Target, a bacterial HTH HARE-type domain-containing protein: MKKMKNGKIIRKKRSKPTSYEAAKSLVTITEEVTAQVLIDRLIDLGRREIPTKRSLSAMMKKDRDFETVPTTSSRGPTTFRRIA

Starting binder, a 125-residue nanobody: DVQLVESGGGLVNPGGSLRLSCAASGRTSSISTMGWFRQAPGKEREFVVAIIADVPIKDAVSLEGRFTISRDNAKNTVYLQINSLRPEDTAVYYCASLPSSKSVRVRRPENADYWGQGTLVTVSS

Predicted structure:
Amino acid sequence: MKKMKNGKIIRKKRSKPTSYEAAKSLVTITEEVTAQVLIDRLIDLGRREIPTKRSLSAMMKKDRDFETVPTTSSRGPTTFRRIA
Amino acid sequence: DVQLVESGGGLVNPGGSLRLSCAASGRTSSISTMGWFRQAPGKEREFVVAIIADVPIKDAVSLEGRFTISRDNAKNTVYLQINSLRPEDTAVYYCASLPSSKSVRVRRPENADYWGQGTLVTVSS
């Protein structure tokens, strides 16, 4: 009798989250962060592959769950707020 | 301002387990990162474990996975589960919060914004 992995077994085969998905999980709703803050958090988490600030910032700009925060200064890195 | 209050310390036998709590109060909506540190007599305060948002960071390698952090956001409380206690784990354990908007490393005690008063854990020898 073949051991059948029928549909009753919930296959929780999660592929490893992308570096972006991992970074996003480290931001709470309403929190304001820069790409560098997320890079530091990924390092503290122990991720082997760390995205560049440019790549991470570009992905955050496209993600509807983030918005950019108007700054009182035009200097410095973009700040993002997680809204969802 | 944020106030942090640790509890749950006490005297335990080697090999035992203990759970510490850290209740946060005040302006807690800005707290993303919480951590546990400890200070043994005559030693500097050292990193134990931290949680960023809802994601735990592994404890220091020297602690061999015996220390686990968890978080209850509804109660604004983090917990430290300590298993397989050893006499060298005797220390004052401190809860800390780190600023969410700064580029800092969570493992360094000088980066903490707020500290609790500490709770003493004594492991009998």

The site on the target is mostly helical, with Ser25 and Leu26 on one stretch and Gln36, Val37, Asp40, Arg41, Ile43, Asp44 and Leu45 on another. Between them lie loop residues Val27 and Thr28 and a strand from Glu31 to Val33. The nanobody meets this surface with its three binding loops, CDR1, CDR2 and CDR3. Numbering is sequential along each chain, not by an antibody scheme.

Every structure and outcome here is computed, and none has been checked by experiment. Each trial changes the running best, which at first is the starting binder.

## Trial 1: Positions 103 and 105

What does changing serine 103 to glycine and arginine 105 to lysine do to affinity for the target?

Prediction: It reduces it sharply. In the starting CDR3, Ser103 hydrogen-bonds to target Asp40, while Arg105 lies against target Asp40, Ile43 and Asp44 and forms a salt bridge with the last. Glycine has no hydroxyl to offer, and lysine, though still positive, only brushes Asp44. Either loss could explain the drop.

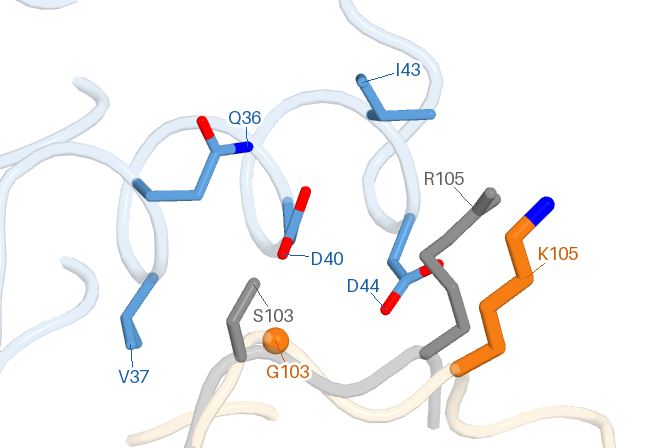
Serine 103 to glycine and arginine 105 to lysine near target Asp40, Ile43 and Asp44, with old side chains gray, new ones orange and target residues blue. Each close-up shows one of several predicted models, with close polar atoms joined by dashes; some don't hold up in repeat predictions, and the text doesn't count them.

## Trial 2: Positions 102 and 104

Is the variant with lysine 102 to leucine and valine 104 to isoleucine predicted to bind more strongly?

Prediction: No, it appears to bind far more weakly. Both CDR3 residues are peripheral. Position 102 loses a faint touch on target Val37, and position 104 goes from grazing target Asp40 and Asp44 to grazing only Asp44. Such small shifts do not explain the result.

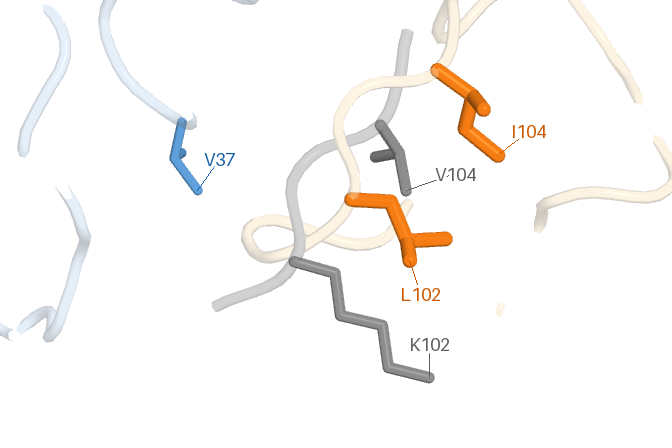
Lysine 102 to leucine and valine 104 to isoleucine, with target Val37.

## Trial 3: Position 106

Does valine 106 to arginine improve or worsen binding?

Prediction: It worsens it greatly. Val106, in CDR3, rests against target Asp44 and hydrogen-bonds to it through the backbone. Arginine trades both contacts for a salt bridge, and binder Ile57 also loses its contact with Asp44. Close fit seems to matter more here than another positive charge.

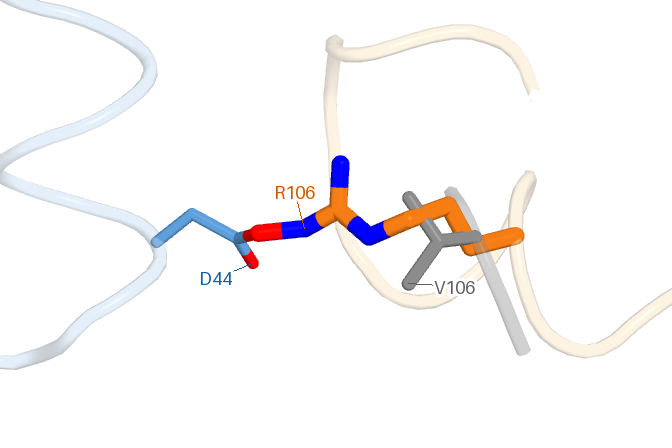
Valine 106 to arginine beside target Asp44, with the old binder laid onto the new pose.

## Trial 4: Position 53

Should we expect alanine 53 to proline to leave binding intact?

Prediction: No, it becomes much weaker. Ala53, in CDR2, sets its methyl group against target Leu26. With proline, the binder cannot be reliably placed on the target. The ring may crowd this spot or distort the loop.

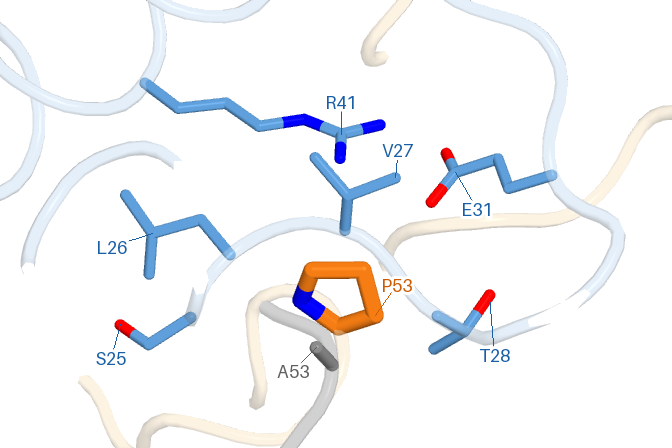
Alanine 53 to proline near target Ser25, Leu26 and Thr28.

## Trial 5: Position 105

Does the arginine 105 to asparagine variant bind more tightly than the running best?

Prediction: No, binding is weaker. Short, neutral asparagine keeps none of arginine's contacts with target Asp40, Ile43 and Asp44. Binder Val106 also loses its backbone hydrogen bond to Asp44, suggesting that Arg105 helps hold its neighbor in place.

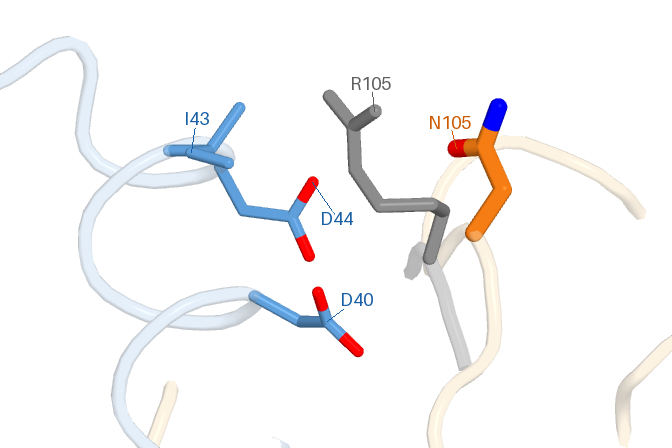
Arginine 105 to asparagine, with target Asp40, Ile43 and Asp44.

## Trial 6: Position 105

What does arginine 105 to valine do to affinity?

Prediction: It lowers it a great deal. Valine makes no lasting contact with the target, and the backbone bond from binder Val106 to target Asp44 disappears again. A small hydrophobic group probably lacks both the reach and the charge for this acidic patch.

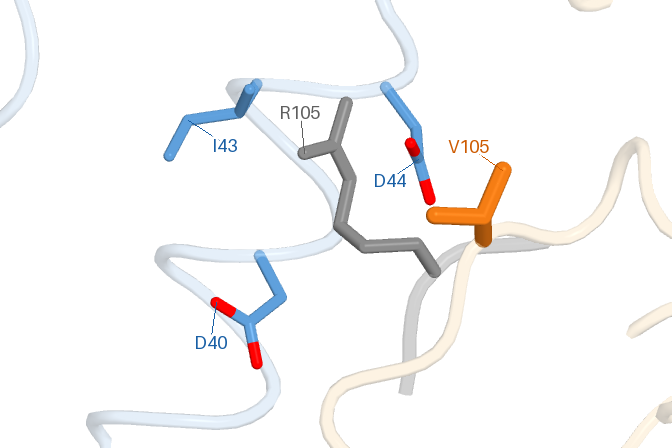
Arginine 105 to valine, with target Asp40, Ile43 and Asp44.

## Trial 7: Positions 52 and 103

Is the variant with isoleucine 52 to asparagine and serine 103 to tyrosine predicted to bind more strongly?

Prediction: No, it appears far weaker. Ile52, in CDR2, normally nestles against target Leu26 and Arg41, while Ser103 bonds to target Asp40. The variant has no dependable binding arrangement. Lost hydrophobic contact at 52, added bulk at 103, or both could be responsible.

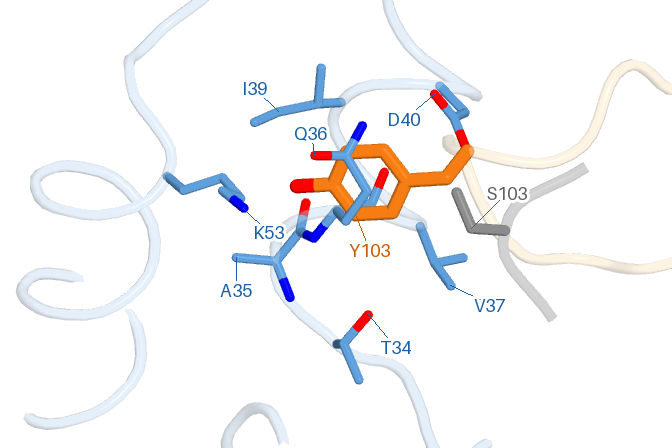
Serine 103 to tyrosine near target Gln36, Val37 and Asp40, with the variant laid onto the earlier design's pose.

## Trial 8: Position 53

Does alanine 53 to leucine help or hurt binding?

Prediction: It hurts it badly. Leucine might seem a natural partner for target Leu26, but alanine's contact gives way to an uncertain placement of the whole binder. Together with the proline result, this suggests there is little spare room here.

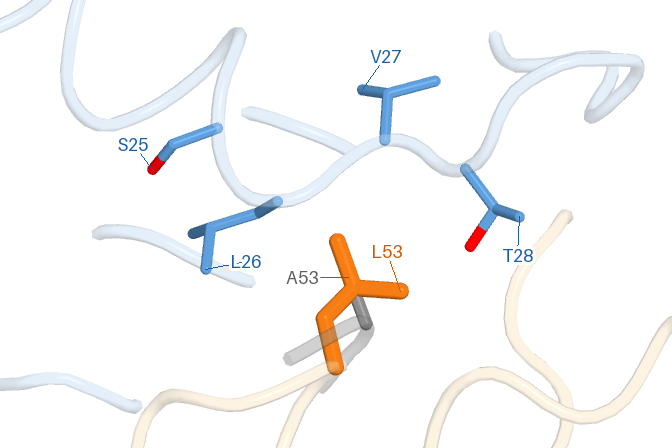
Alanine 53 to leucine near target Ser25, Leu26 and Thr28.

## Trial 9: Positions 57 and 112

Should we expect isoleucine 57 to valine, together with alanine 112 to tyrosine, to change binding?

Prediction: Yes, for the better, and both changes carry forward. In CDR2, Ile57 leans on target Asp44, whereas valine only skims Asp44 and Leu45. Position 112, in CDR3, has no consistent target contact before or after. Elsewhere, binder Val55 reaches Leu45 and Arg105 adds a salt bridge to target Asp40, while Ser100 loses a backbone bond to target Arg41. This trial alone cannot say which change helps.

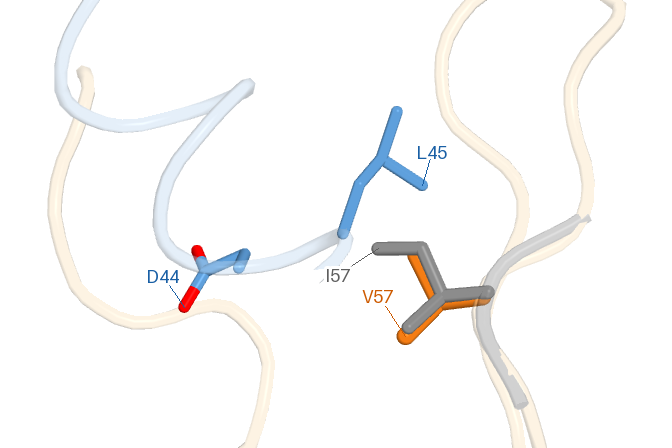
Isoleucine 57 to valine beside target Asp44 and Leu45.

## Trial 10: Positions 103 and 105

Does the variant with serine 103 to phenylalanine and arginine 105 to methionine bind more tightly than the running best?

Prediction: No, binding is much weaker. Phenylalanine sits against target Val37 and Asp40, which serine now only grazes. Methionine, however, gives up arginine's salt bridges to target Asp40 and Asp44 and its contact with Ile43. The lost charge is a plausible cause, though the two changes are not separated.

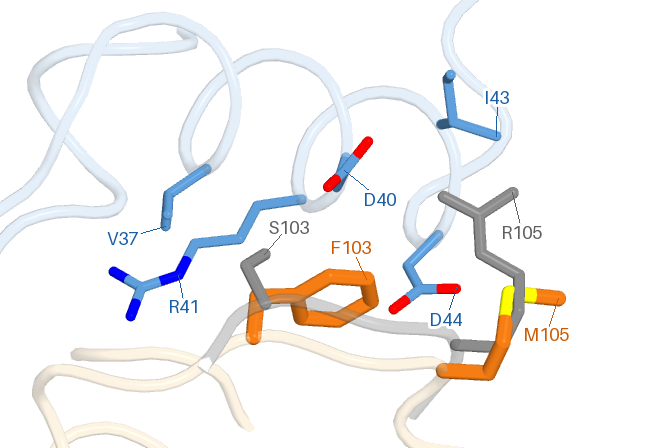
Serine 103 to phenylalanine and arginine 105 to methionine, with target Val37, Asp40, Ile43 and Asp44.

## Trial 11: Position 57

What does valine 57 to isoleucine do to affinity?

Prediction: It raises it, giving a new running best. The restored methyl group turns light touches on target Asp44 and Leu45 into firm contact, although the extra contacts that binder Val55 and Arg105 gained in trial 9 vanish. The design now differs from the start only by Tyr112, so that residue earns the credit for the earlier gain. Its contacts do not reveal why.

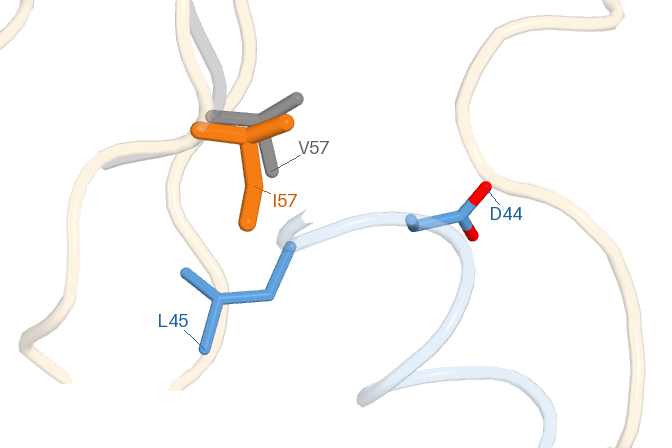
Valine 57 to isoleucine beside target Asp44 and Leu45.

## Trial 12: Position 101

Is the serine 101 to glycine variant predicted to bind more strongly?

Prediction: Yes, it appears stronger, and the change is kept. Ser101, in CDR3, loosely touches target Glu31, Glu32, Val33, Val37 and Arg41. Glycine instead makes a backbone hydrogen bond to Glu31, while binder Ser32, in CDR1, loses its own bond to that residue. Glycine's small size and flexibility may let the loop settle closer to the strand.

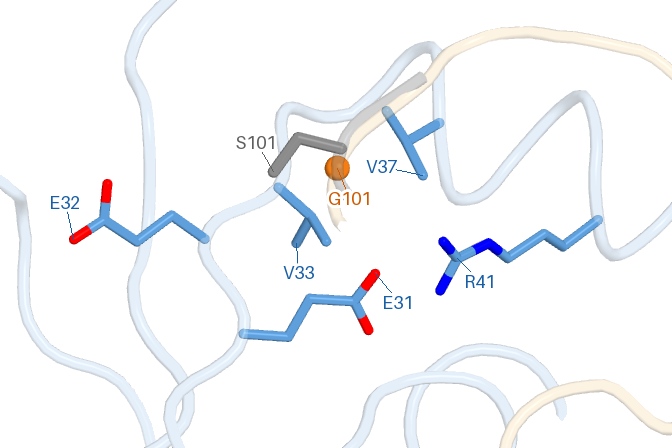
Serine 101 to glycine near target Glu31, Glu32, Val33, Val37 and Arg41.

## Trial 13: Position 52

Does isoleucine 52 to aspartate improve or worsen binding?

Prediction: It worsens it severely. Aspartate could in principle pair with target Arg41, but no trustworthy complex emerges. Isoleucine covers both Arg41 and target Leu26, and putting a charge against that leucine is probably costly.

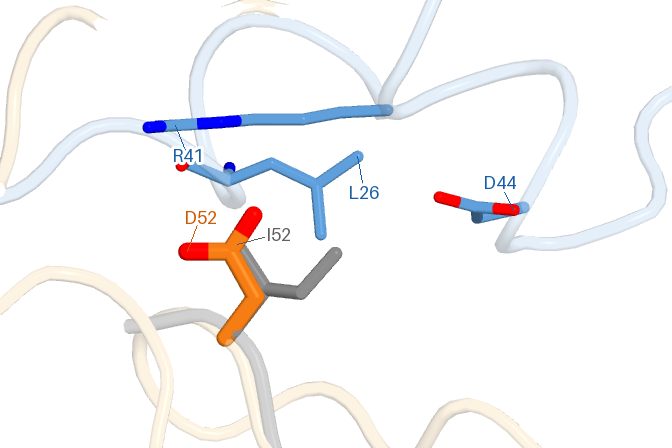
Isoleucine 52 to aspartate near target Leu26, Arg41 and Asp44, with the variant laid onto the earlier design's pose.

## Trial 14: Positions 100 and 101

Should we expect serine 100 to tryptophan, with glycine 101 to tyrosine, to leave binding intact?

Prediction: No, it changes for the worse. Tryptophan keeps serine's contact with target Glu31 and adds a backbone bond to target Arg41. Tyrosine loses glycine's bond to Glu31 and only brushes target Glu32 and Val37. Other contacts appear, including a backbone bond from binder Val104 to target Asp40, so more contacts need not mean a better design. Neither change can be singled out.

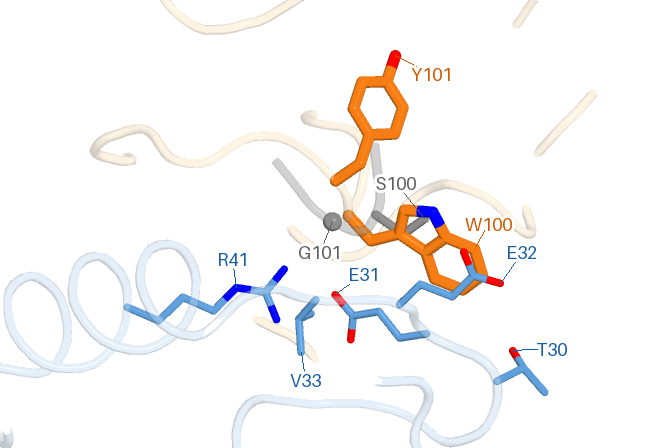
Serine 100 to tryptophan and glycine 101 to tyrosine near target Glu31, Glu32 and Arg41.

## Trial 15: Position 52

Does the isoleucine 52 to leucine variant bind more tightly than the running best?

Prediction: No, it binds less tightly. Leucine still meets target Leu26 and Arg41, but binder Val55 loses contact with target Ser25. The drop is milder than with aspartate, suggesting that hydrophobic character preserves the arrangement while isoleucine's branching refines the fit.

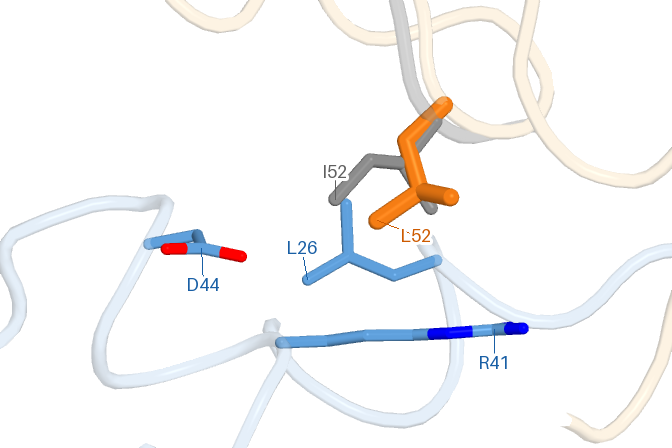
Isoleucine 52 to leucine, with target Leu26, Arg41 and Asp44.

## Trial 16: Position 106

What does valine 106 to threonine do to affinity?

Prediction: It reduces it. Threonine, similar in shape, keeps both of valine's contacts with target Asp44 and adds a hydrogen bond. The contacts alone do not explain the decline, though stripping water from the hydroxyl may cost more than the new bond repays.

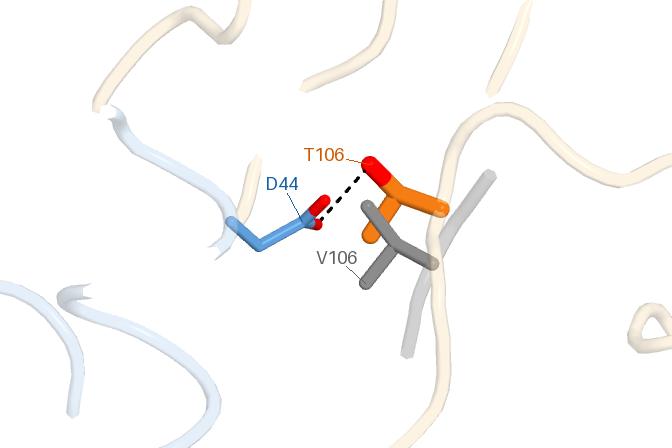
Valine 106 to threonine beside target Asp44.

## Trial 17: Positions 55 and 105

Is the variant with valine 55 to leucine and arginine 105 to leucine predicted to bind more strongly?

Prediction: No, it looks far weaker. In CDR2, Leu55 lies against target Ser25 and Leu26 just as valine does. Leu105 contacts target Asp40 but gives up Ile43 and the Asp44 salt bridge. Earlier trials make position 105 the likelier cause, although Leu55 is not tested alone.

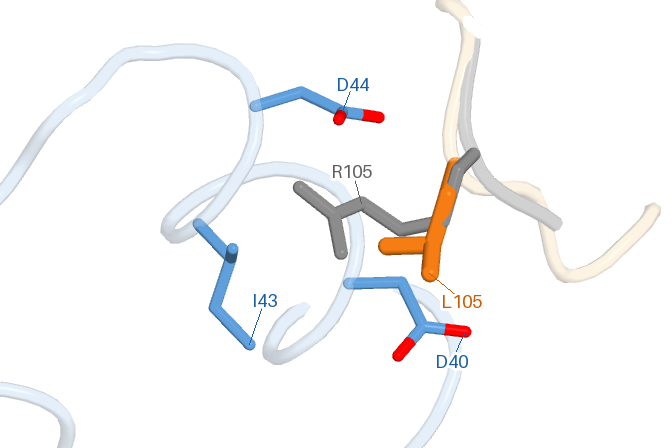
Arginine 105 to leucine, with target Asp40, Ile43 and Asp44.

## Trial 18: Position 57

Does isoleucine 57 to phenylalanine improve or worsen binding?

Prediction: It worsens it. The ring keeps contact with target Asp44 and Leu45, and binder Ala53 and Val55 gain contacts. But binder Arg105 and Val106 no longer fit snugly against the target's helix. The extra bulk may nudge CDR3 aside.

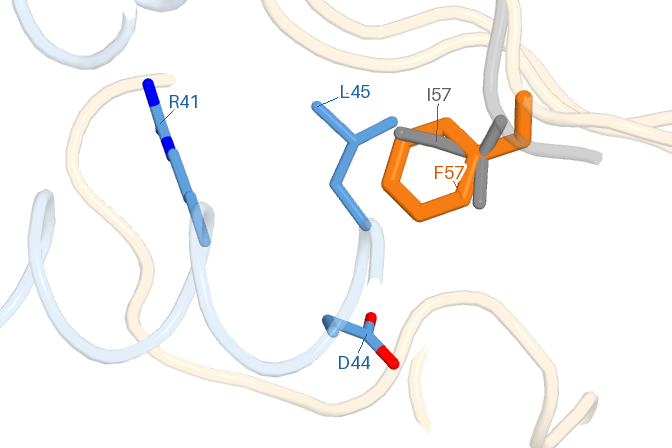
Isoleucine 57 to phenylalanine near target Arg41, Asp44 and Leu45.

## Trial 19: Position 105

Should we expect arginine 105 to glutamate to change binding?

Prediction: Yes, and much for the worse. The salt bridge to target Asp44 and the contact with Ile43 disappear, leaving a glancing touch on Asp44. Binder Val106 loses its backbone bond too. A negative side chain is probably repelled by this acidic surface.

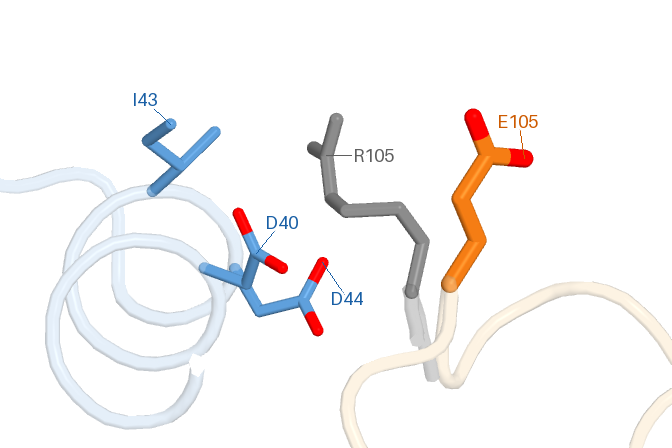
Arginine 105 to glutamate, with target Asp40, Ile43 and Asp44.

## What this target wants

The best design overall comes from trial 12 and carries serine 101 to glycine and alanine 112 to tyrosine. It is predicted to bind far better than the start, with a confidently modelled interface.

Final binder: DVQLVESGGGLVNPGGSLRLSCAASGRTSSISTMGWFRQAPGKEREFVVAIIADVPIKDAVSLEGRFTISRDNAKNTVYLQINSLRPEDTAVYYCASLPSGKSVRVRRPENYDYWGQGTLVTVSS

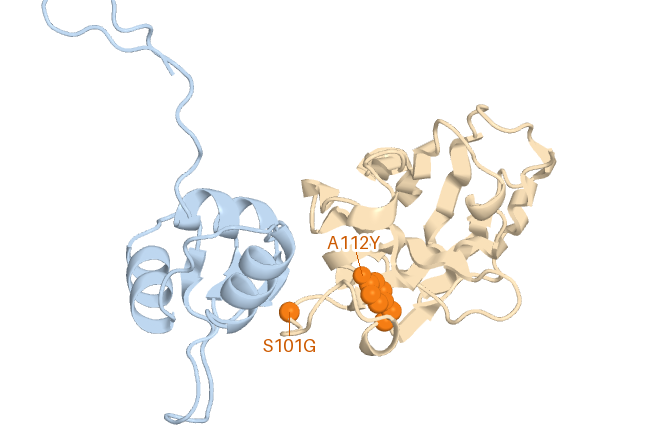
The whole final complex, with the target pale blue, the binder pale orange and the side chains that differ from the start as orange spheres.

The predictions favor a CDR3 built around target Asp44. Binder Arg105 and Arg107 form salt bridges to it, and compact, nonpolar Val106 holds it by side chain and backbone, though position 107 is never varied. Nearby, binder Ser103 hydrogen-bonds to target Asp40. Glycine is favored at 101, where the backbone reaches target Glu31, and tyrosine at 112 helps without any evident contact.

In CDR2, the predictions favor closely fitted hydrophobic residues. Binder Ile52, Ala53 and Val55 surround target Leu26, and Ile57 suits target Asp44 and Leu45 better than smaller valine or larger phenylalanine.

They disfavor replacing Arg105, putting a negative charge at 52, enlarging Ala53, and trading Val106 for a polar or charged residue. A new salt bridge or hydrogen bond does not appear to make up for disturbing the fit.